# Exploring the interface of a minibinder against TerW

The target is the probable tellurium resistance transcriptional regulator TerW, from bacteria.

Target sequence: MQLNTRQARIFKLANLLGTGKPVSAADIITSLECSEPTLTRALKELRESYSAEIKYSKAGHSYHLVNPGQLDKKTLRRMNEALAQNAELKTGESTGKVVLDKDKKTAVSLSLRMRILRKIDRLAALSGSTRSEAVEKLALHSVDELIKEYSAKKS

Starting binder sequence: HLSPEEREEKERRERRVRQMADDLLEEIEDYAEWFKLKLEEAREDGDEAAIAAILERIPEVVAQAAEVLAYIIRLAEEVEAM

Folding the sequences together gives this model.
């Protein structure tokens, strides 16, 4: 059975919380690859559709499933099976998702020629930054000029 | 007039564009509800700084949604031209 993005996210969230241990919002957001608003909606769905009691801790910025409601072991197992089947159907399809927080980092996979990657790594070393920060420096340095140049060529 | 390989690539891109549009709509809906909840909380707490921060964030999110939508439209036009 193929799950839509929303269903898969809800099932992943249920399994993260299903251990009964507190889980930080940051870890949930990273695992689900979602925004904080999307996490809030997913938590609401679990509370409303599965009668789950999920406690929020301000001190830890974390969530804790204190009463599973309908999220029993059988349900969690079925959700895991559906996630596994869905992953087989979607292999190689998704690379990223829509993000409306302009400052949120997202993981991307790029295939670069080794010559170019070595130059990026030299920049990172010289600037005392990570590879990702070096790529961002390069984009900030040049991308607006390139967009302007190629936009003018199209008109 | 497309080859089988070109047709498969076009269909793949059409699915990606459609997925991006669905994701954008979902994210907009999630932000709308989230802003509503955060404003309610800040108002109940009497937290004027939080209210101001939320009201400042809303146009930023709207601007980002418009940029993403424009990008999706451009991708859809490119696929249609294939």
């Amino acid at each position: 059975m193929q799950l839509n993005t929303r269903q898969a996210r809800i099932f992943k969230l249920a399994n993260l919380l299903g251990t009964g241990k507190p889980v930080s919002a940051a870890d949930i957001i990273t695992s689900l690859e979602c925004s904080e608003p999307t996490l809030t909606r997913a938590l609401k769905e679990l509370r409303e559709s599965y009668s789950a009691e999920i406690k929020y801790s301000k001190a830890g910025h974390s969530y804790h499933l204190v009463n599973p409601g309908q999220l029993d072991k059988k349900t969690l197992r079925r959700m895991n099976e559906a996630l596994a089947q869905n992953a087989e159907l979607k292999t190689g399809e998704s690379t990223g998702k829509v993000v409306l927080d302009k400052d949120k980092k997202t993981a991307v996979s790029l295939s670069l020629r080794m010559r170019i990657l070595r130059k990026i790594d030299r920049l990172a070393a010289l600037s005392g930054s990570t590879r990702s920060e070096a790529v961002e420096k390069l984009a900030l340095h040049s991308v607006d000029e390139l967009i302007k140049e190629y936009s003018a060529k199209k008109s | 007039h497309l080859s089988p390989e070109e047709r498969e690539e076009k269909e793949r891109r059409e699915r990606r564009v459609r997925q991006m549009a669905d994701d954008l709509l979902e994210e907009i809906e999630d932000y709308a509800e989230w802003f509503k909840l955060k404003l309610e909380e800040a108002r109940e707490d009497g937290d004027e700084a939080a209210i101001a921060a939320i009201l400042e964030r809303i146009p930023e999110v709207v601007a980002q949604a418009a940029e993403v939508l424009a990008y999706i439209i451009r991708l859809a036009e490119e696929v249609e031209a294939m």

Every structure here, and every gain, loss or lack of change in binding, is computed rather than measured.

## Q64E

The starting design is our first baseline. Its Gln64, on helix 2, rests against the target's Leu100 and Lys102. What does glutamate here do to binding?

Result: Predicted binding is essentially unchanged, and the baseline stays. Glu64 keeps the same neighbours and forms no salt bridge with Lys102, which may be why the charge adds little.

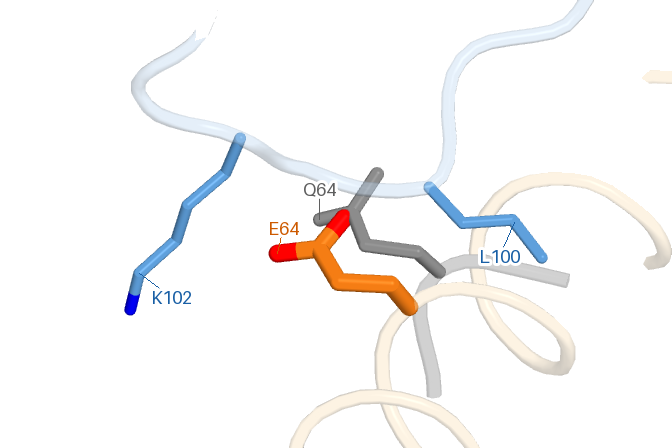
Q64E beside target Leu100 and Lys102, with the old side chain gray, the new one orange and target residues blue. Throughout, dashed lines are the polar contacts of just the one model drawn; a bond that most other predictions lack is treated as absent in the text.

## L37F

Binder Leu37, on helix 1, only grazes the target's Thr40. Is phenylalanine here bad news?

Result: Yes, predicted binding weakens. The variant cannot be placed reliably on TerW, so no contacts explain the loss, though the larger ring may fit this edge poorly.

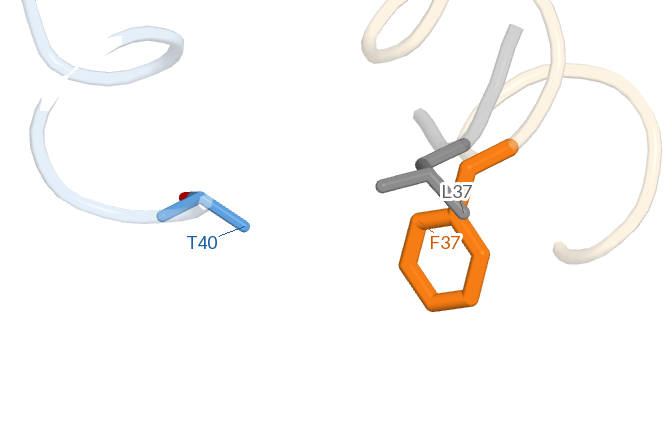
L37F beside target Thr40.

## D23S/E26S

On binder helix 1, Asp23 lies against target Val98, and Glu26 forms a salt bridge with target Arg9. Does a variant with serine at both bind less well than the baseline?

Result: Yes, it is predicted to bind less well, and its position is uncertain. Serine cannot keep the salt bridge, but either replacement could be responsible.

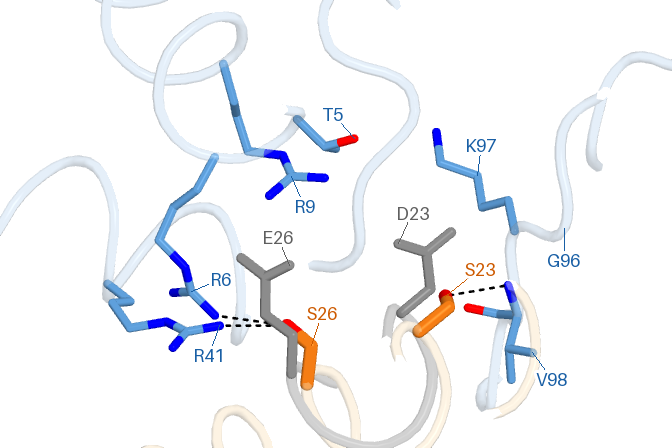
D23S/E26S with target residues including Arg9 and Val98.

## D30W/V61L

Binder Asp30 nestles among target Pro37, Thr38 and Arg41, hydrogen bonding to the threonine and pairing with the arginine's charge. Binder Val61, on helix 2, touches target Leu100. Do tryptophan and leucine strengthen, weaken or preserve binding?

Result: They weaken it greatly, by this prediction, and no dependable complex emerges. Tryptophan may crowd a snug polar site, although the extra bulk of Leu61 could also matter.

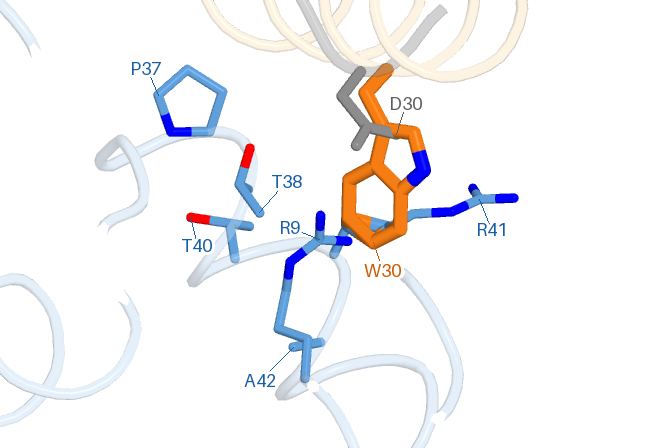
D30W with target residues including Pro37, Thr38 and Arg41.

## R16L/Y31M

On binder helix 1, Arg16 brushes target Thr95 and Gly96, while Tyr31 lies against target Pro37 and Leu100. Do leucine at 16 and methionine at 31 affect binding?

Result: They seem to: predicted binding drops sharply, with no clear binding arrangement. Flexible methionine may be a poor substitute for a ring that spans separate stretches of TerW, but its effect is not isolated.

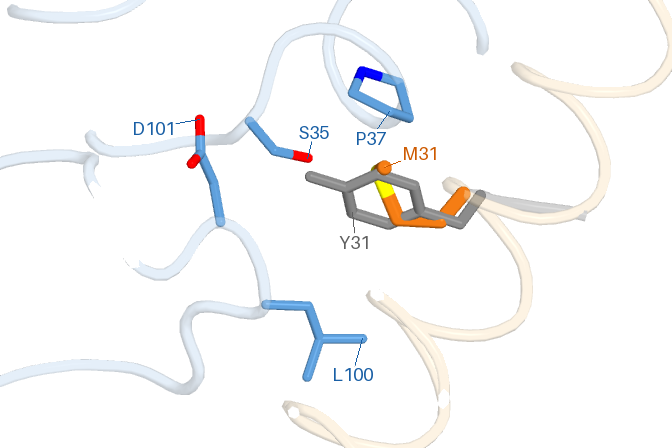
Y31M overlaid on the baseline's pose, near target Ser35, Pro37, Leu100 and Asp101.

## Y31I

Here the only replacement is isoleucine for binder Tyr31, the neighbour of target Pro37 and Leu100. Should it be carried forward?

Result: No, it is predicted to undermine binding severely. The binder's placement is unresolved. Hydrophobicity alone appears insufficient, perhaps because branched isoleucine lacks the ring's reach and flat face.

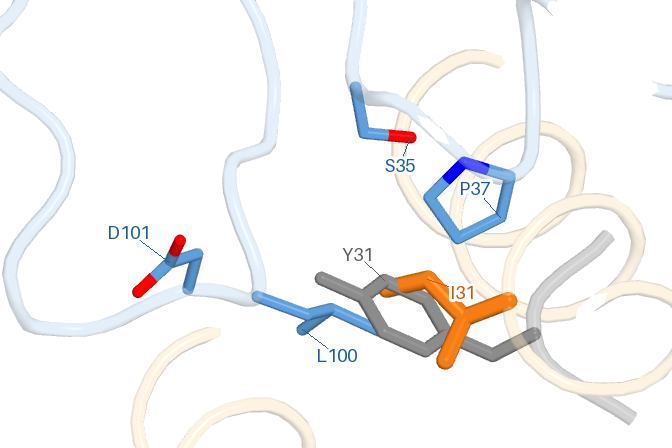
Y31I overlaid on the baseline's pose, near target Ser35, Pro37, Leu100 and Asp101.

## W34K

Binder Trp34, on helix 1, covers Glu36, Pro37 and Thr40 of a target helix. What does lysine here do to binding?

Result: It greatly impairs predicted binding, leaving no trustworthy pose. Lysine could in principle pair with Glu36, but a thin charged chain probably cannot replace tryptophan's broad packing surface.

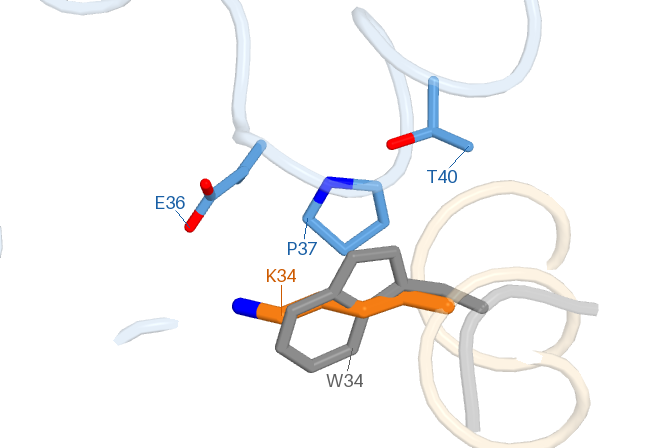
W34K overlaid on the baseline's pose, near target Glu36, Pro37 and Thr40.

## Y31V/W34Y

The binder's Tyr31 and Trp34 both lean on target Pro37. Is shrinking them to valine and tyrosine bad news?

Result: Yes, predicted binding is far weaker, and the complex is poorly defined. Reduced packing around Pro37 is a plausible cause. Whether Tyr34 would be tolerated alone remains unknown.

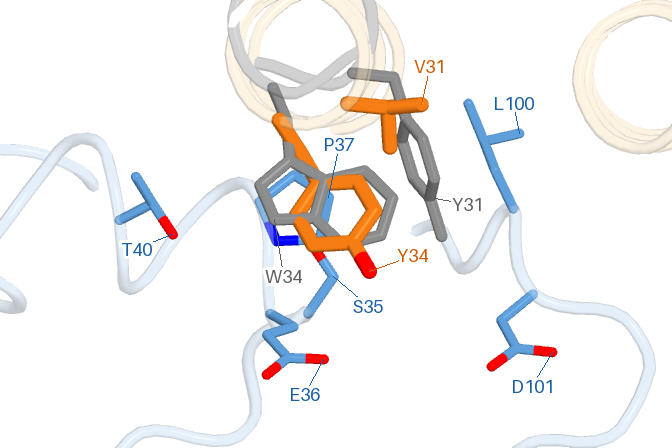
Y31V/W34Y overlaid on the baseline's pose, with target residues including Pro37, Thr40 and Leu100.

## E14I

Binder Glu14, on helix 1, makes no lasting contact with TerW. Does the isoleucine variant bind less well than the baseline?

Result: No, it is predicted to bind about as well, and the baseline stays. Ile14 does not engage the target either, which likely explains the indifference.

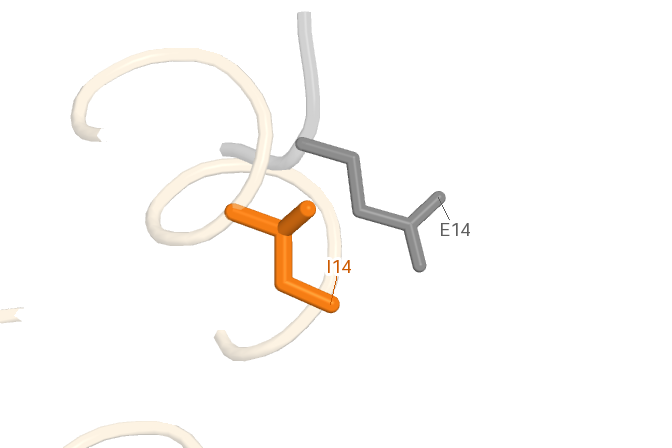
E14I, with no target residue near enough to draw.

## R16N

Binder Arg16 makes only glancing contact with Thr95 and Gly96 in a target loop. Does asparagine strengthen, weaken or preserve binding?

Result: It strengthens binding, by this prediction, and R16N joins the baseline. Asn16 settles against Thr95 and hydrogen bonds to the backbone of Gly96. Nearby, binder Arg15 gains a salt bridge with target Glu93, while binder Gln19 and Met20 meet Thr95 and Gly96, respectively. The short amide probably lets the loop lie closer along the helix.

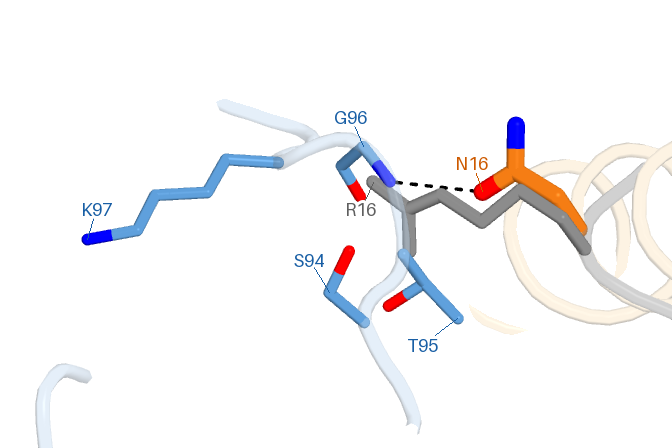
R16N with target Ser94, Thr95, Gly96 and Lys97.

## D30N/Q64E

In the new baseline, binder Asp30 touches target Pro37, Thr38 and Arg41 and hydrogen bonds to Thr38. Binder Gln64 meets target Leu100 and Lys102. Do asparagine at 30 and glutamate at 64 affect binding?

Result: They seem to: predicted binding improves greatly, and both join R16N in the baseline. Each position keeps its contacts, and binder Glu33 gains a salt bridge with Arg41. A neutral Asn30 may free that arginine to pair with Glu33. Q64E alone made little difference in the starting design, which points toward D30N, though the two could cooperate.

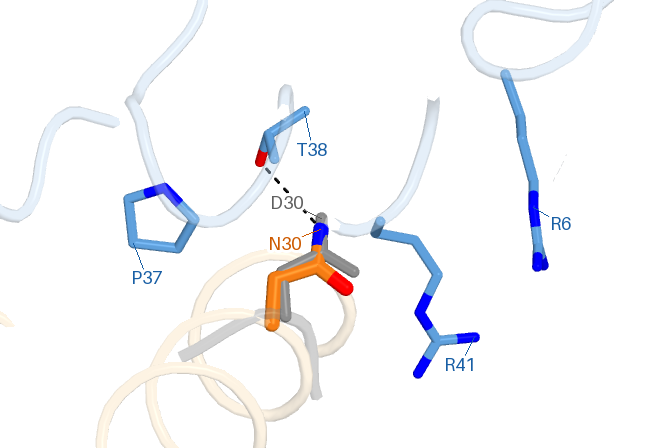
D30N with target Arg6, Pro37, Thr38 and Arg41.

## Q19M/A65S

Binder Gln19 rests on target Thr95, and binder Ala65, on helix 2, on target Leu100. Should methionine and serine here be carried forward?

Result: No, they are expected to undermine binding. Both contacts persist and binder Glu26 gains a salt bridge with target Arg6, so the contacts do not explain the loss. Placing a hydroxyl against nonpolar Leu100 is one possible cost.

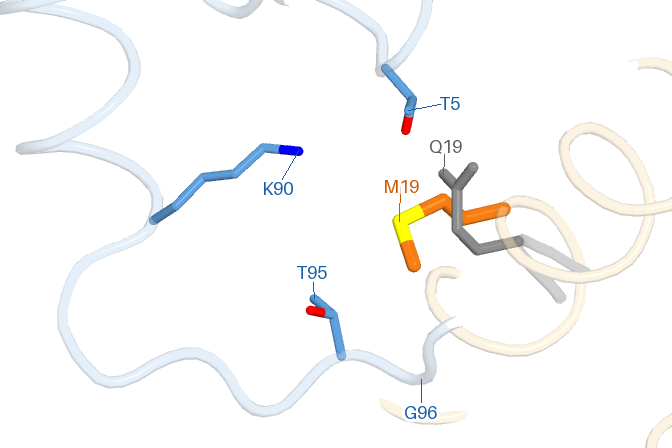
Q19M with target Thr5, Lys90, Thr95 and Gly96.

## D23N/Y31M

Binder Asp23 touches target Val98, and binder Tyr31 spans target Pro37 and Leu100. What do asparagine at 23 and methionine at 31 do to binding?

Result: They severely impair predicted binding, and no convincing pose is found. This fits the earlier losses when the ring at 31 is removed, although D23N may contribute.

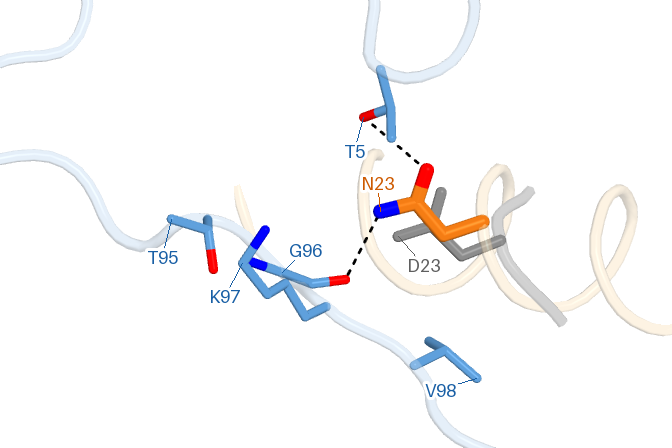
D23N with target residues including Thr5 and Val98.

## R57E/A65S

On binder helix 2, Arg57 just reaches target Asp101, and Ala65 sits against target Leu100. Are glutamate at 57 and serine at 65 bad news?

Result: Yes, predicted binding falls steeply. Ser65 still touches Leu100, but Glu57 has no stable partner. Binder Trp34 loses target Glu36, and binder Glu60 loses target Lys102. Repulsion from Asp101 may add to any cost of the polar serine.

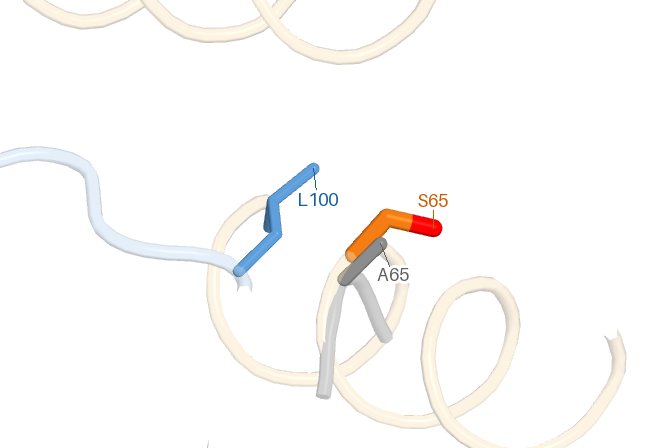
A65S beside target Leu100.

## R57Y/E64F

Binder Arg57 skims target Asp101, while binder Glu64 lies along target Leu100 and Lys102. Does a variant with aromatic rings at both bind less well than the baseline?

Result: Yes, far less well in the prediction. Phe64 keeps those neighbours, and Tyr57 makes no sustained contact. Binder Asn16 and Gln19 lose target Thr95, and the hydrogen bond to target Gly96 disappears. Changes on helix 2 may therefore disturb how the whole loop lies.

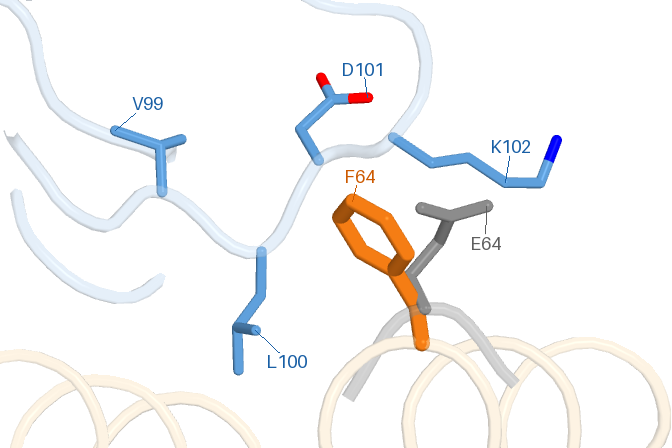
E64F with target Val99, Leu100, Asp101 and Lys102.

## Y31F/E64Q

Binder Tyr31, against target Pro37 and Leu100, loses its hydroxyl. Binder Glu64, against target Leu100 and Lys102, returns to glutamine. Does this affect binding?

Result: It seems to: modelled binding weakens greatly. Phe31 keeps its partners and adds target Ser35, while Gln64 trades Lys102 for a hydrogen bond to the backbone of target Asp101. Binder Asp23 and Glu26 gain target Thr5 and Arg6, respectively, and binder Trp34 loses target Glu36. This suggests a shifted binder, but neither replacement can be singled out.

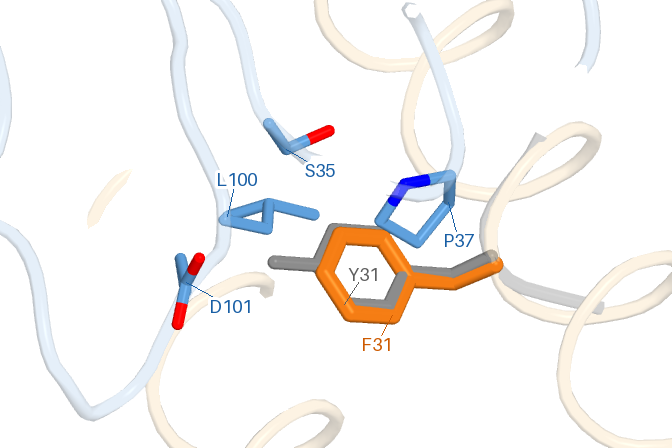
Y31F with target Ser35, Pro37, Leu100 and Asp101.

## L24P

Binder Leu24, in the middle of helix 1, presses against target Val98 and Leu100. Should proline here be carried forward?

Result: No, predicted binding is far weaker. Pro24 no longer holds the target, and binder Arg15 and Asn16 lose target Glu93, Thr95 and Gly96. Proline removes hydrophobic surface and lacks the backbone NH a helix uses, so it probably distorts this stretch.

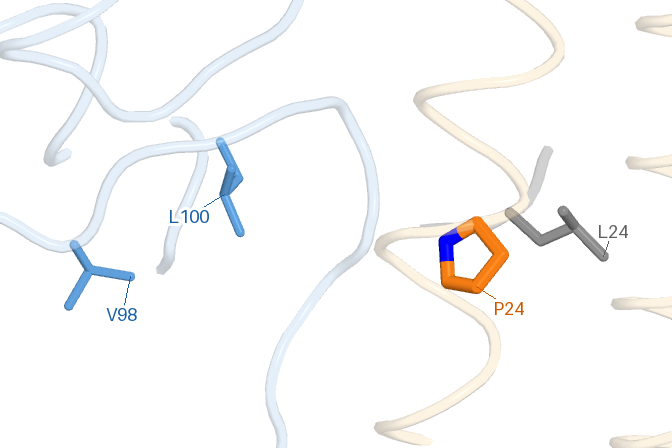
L24P beside target Val98 and Leu100.

## N30D/E64D

Binder Asn30 sits among target Pro37, Thr38 and Arg41, and binder Glu64 touches target Leu100 and Lys102. What does aspartate at both do to binding?

Result: It greatly impairs predicted binding. The local contacts survive and Asp30 even adds a salt bridge with Arg41, while binder Glu60 loses Lys102. The contacts explain little here. Partly burying a charge at 30 may cost more than the bridge repays, or the shorter Asp64 may fit less well.

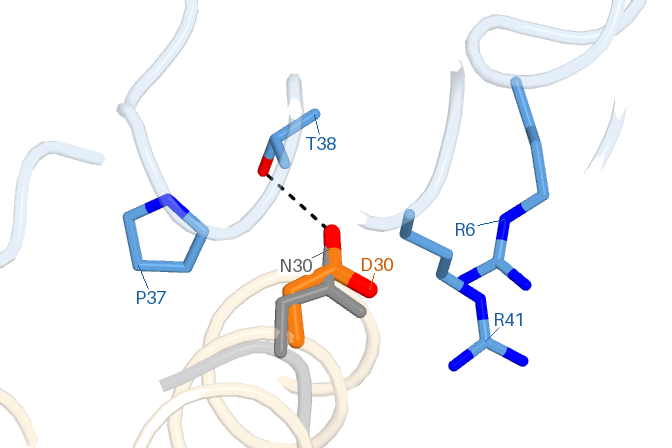
N30D with target Arg6, Pro37, Thr38 and Arg41.

## E33L/W34L

Binder Glu33 forms salt bridges with target Arg41 and Lys44, and binder Trp34 covers target Glu36, Pro37 and Thr40. Is leucine at both bad news?

Result: Yes, computed binding is far weaker, with no well-defined complex. Leucine offers neither charge nor a broad ring, and either loss could be the cause.

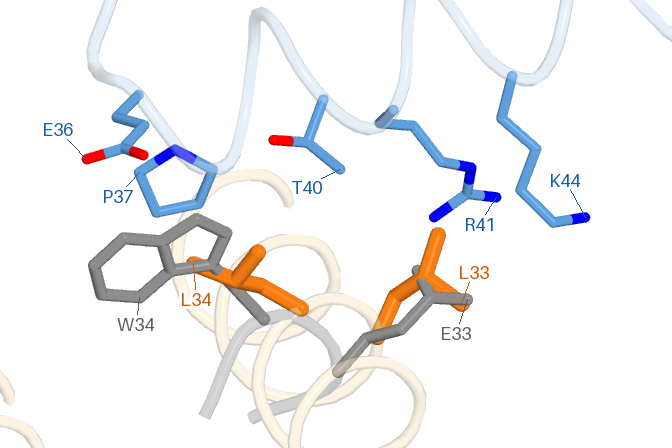
E33L/W34L with target Glu36, Pro37, Thr40, Arg41 and Lys44.

## The final design: R16N/D30N/Q64E

The best design carries R16N/D30N/Q64E. It has a confidently modelled interface and is predicted to bind far better than the start.

Final binder sequence: HLSPEEREEKERRERNVRQMADDLLEEIENYAEWFKLKLEEAREDGDEAAIAAILERIPEVVAEAAEVLAYIIRLAEEVEAM

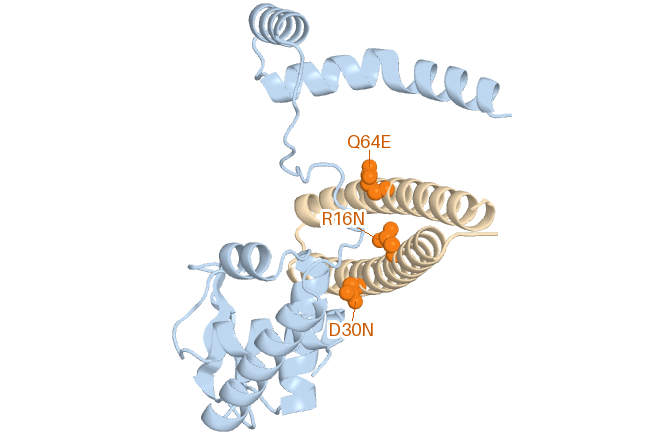
The final complex, with the target pale blue, the binder pale orange and the side chains that differ from the start as orange spheres.

## What TerW wants from a binder

At the target helix around Pro37, the predictions favor large aromatics, Tyr31 and Trp34, on the binder. Beside them they favor a neutral Asn30 that hydrogen bonds to target Thr38, and an acidic Glu33 facing target Arg41 and Lys44. The best design also keeps Glu26 paired with target Arg9, and the untested Glu27 hydrogen bonded to target Ser35 and Thr38.

Along the target loop from Glu93 to Lys102, they favor a short amide at binder position 16 that can bond to the backbone. Target Val98 and Leu100 rest on a nonpolar bed that includes binder Met20, Leu24, Val61 and Ala65, with Glu64 alongside.

The predictions argue against losing the rings at binder positions 31 and 34, proline at 24 and phenylalanine at 37. Serine at 65, tryptophan at 30 and replacing Arg57 also look unfavorable, though that evidence comes only from paired replacements. An added salt bridge is no guarantee, since several variants gain one and are still predicted to bind less well.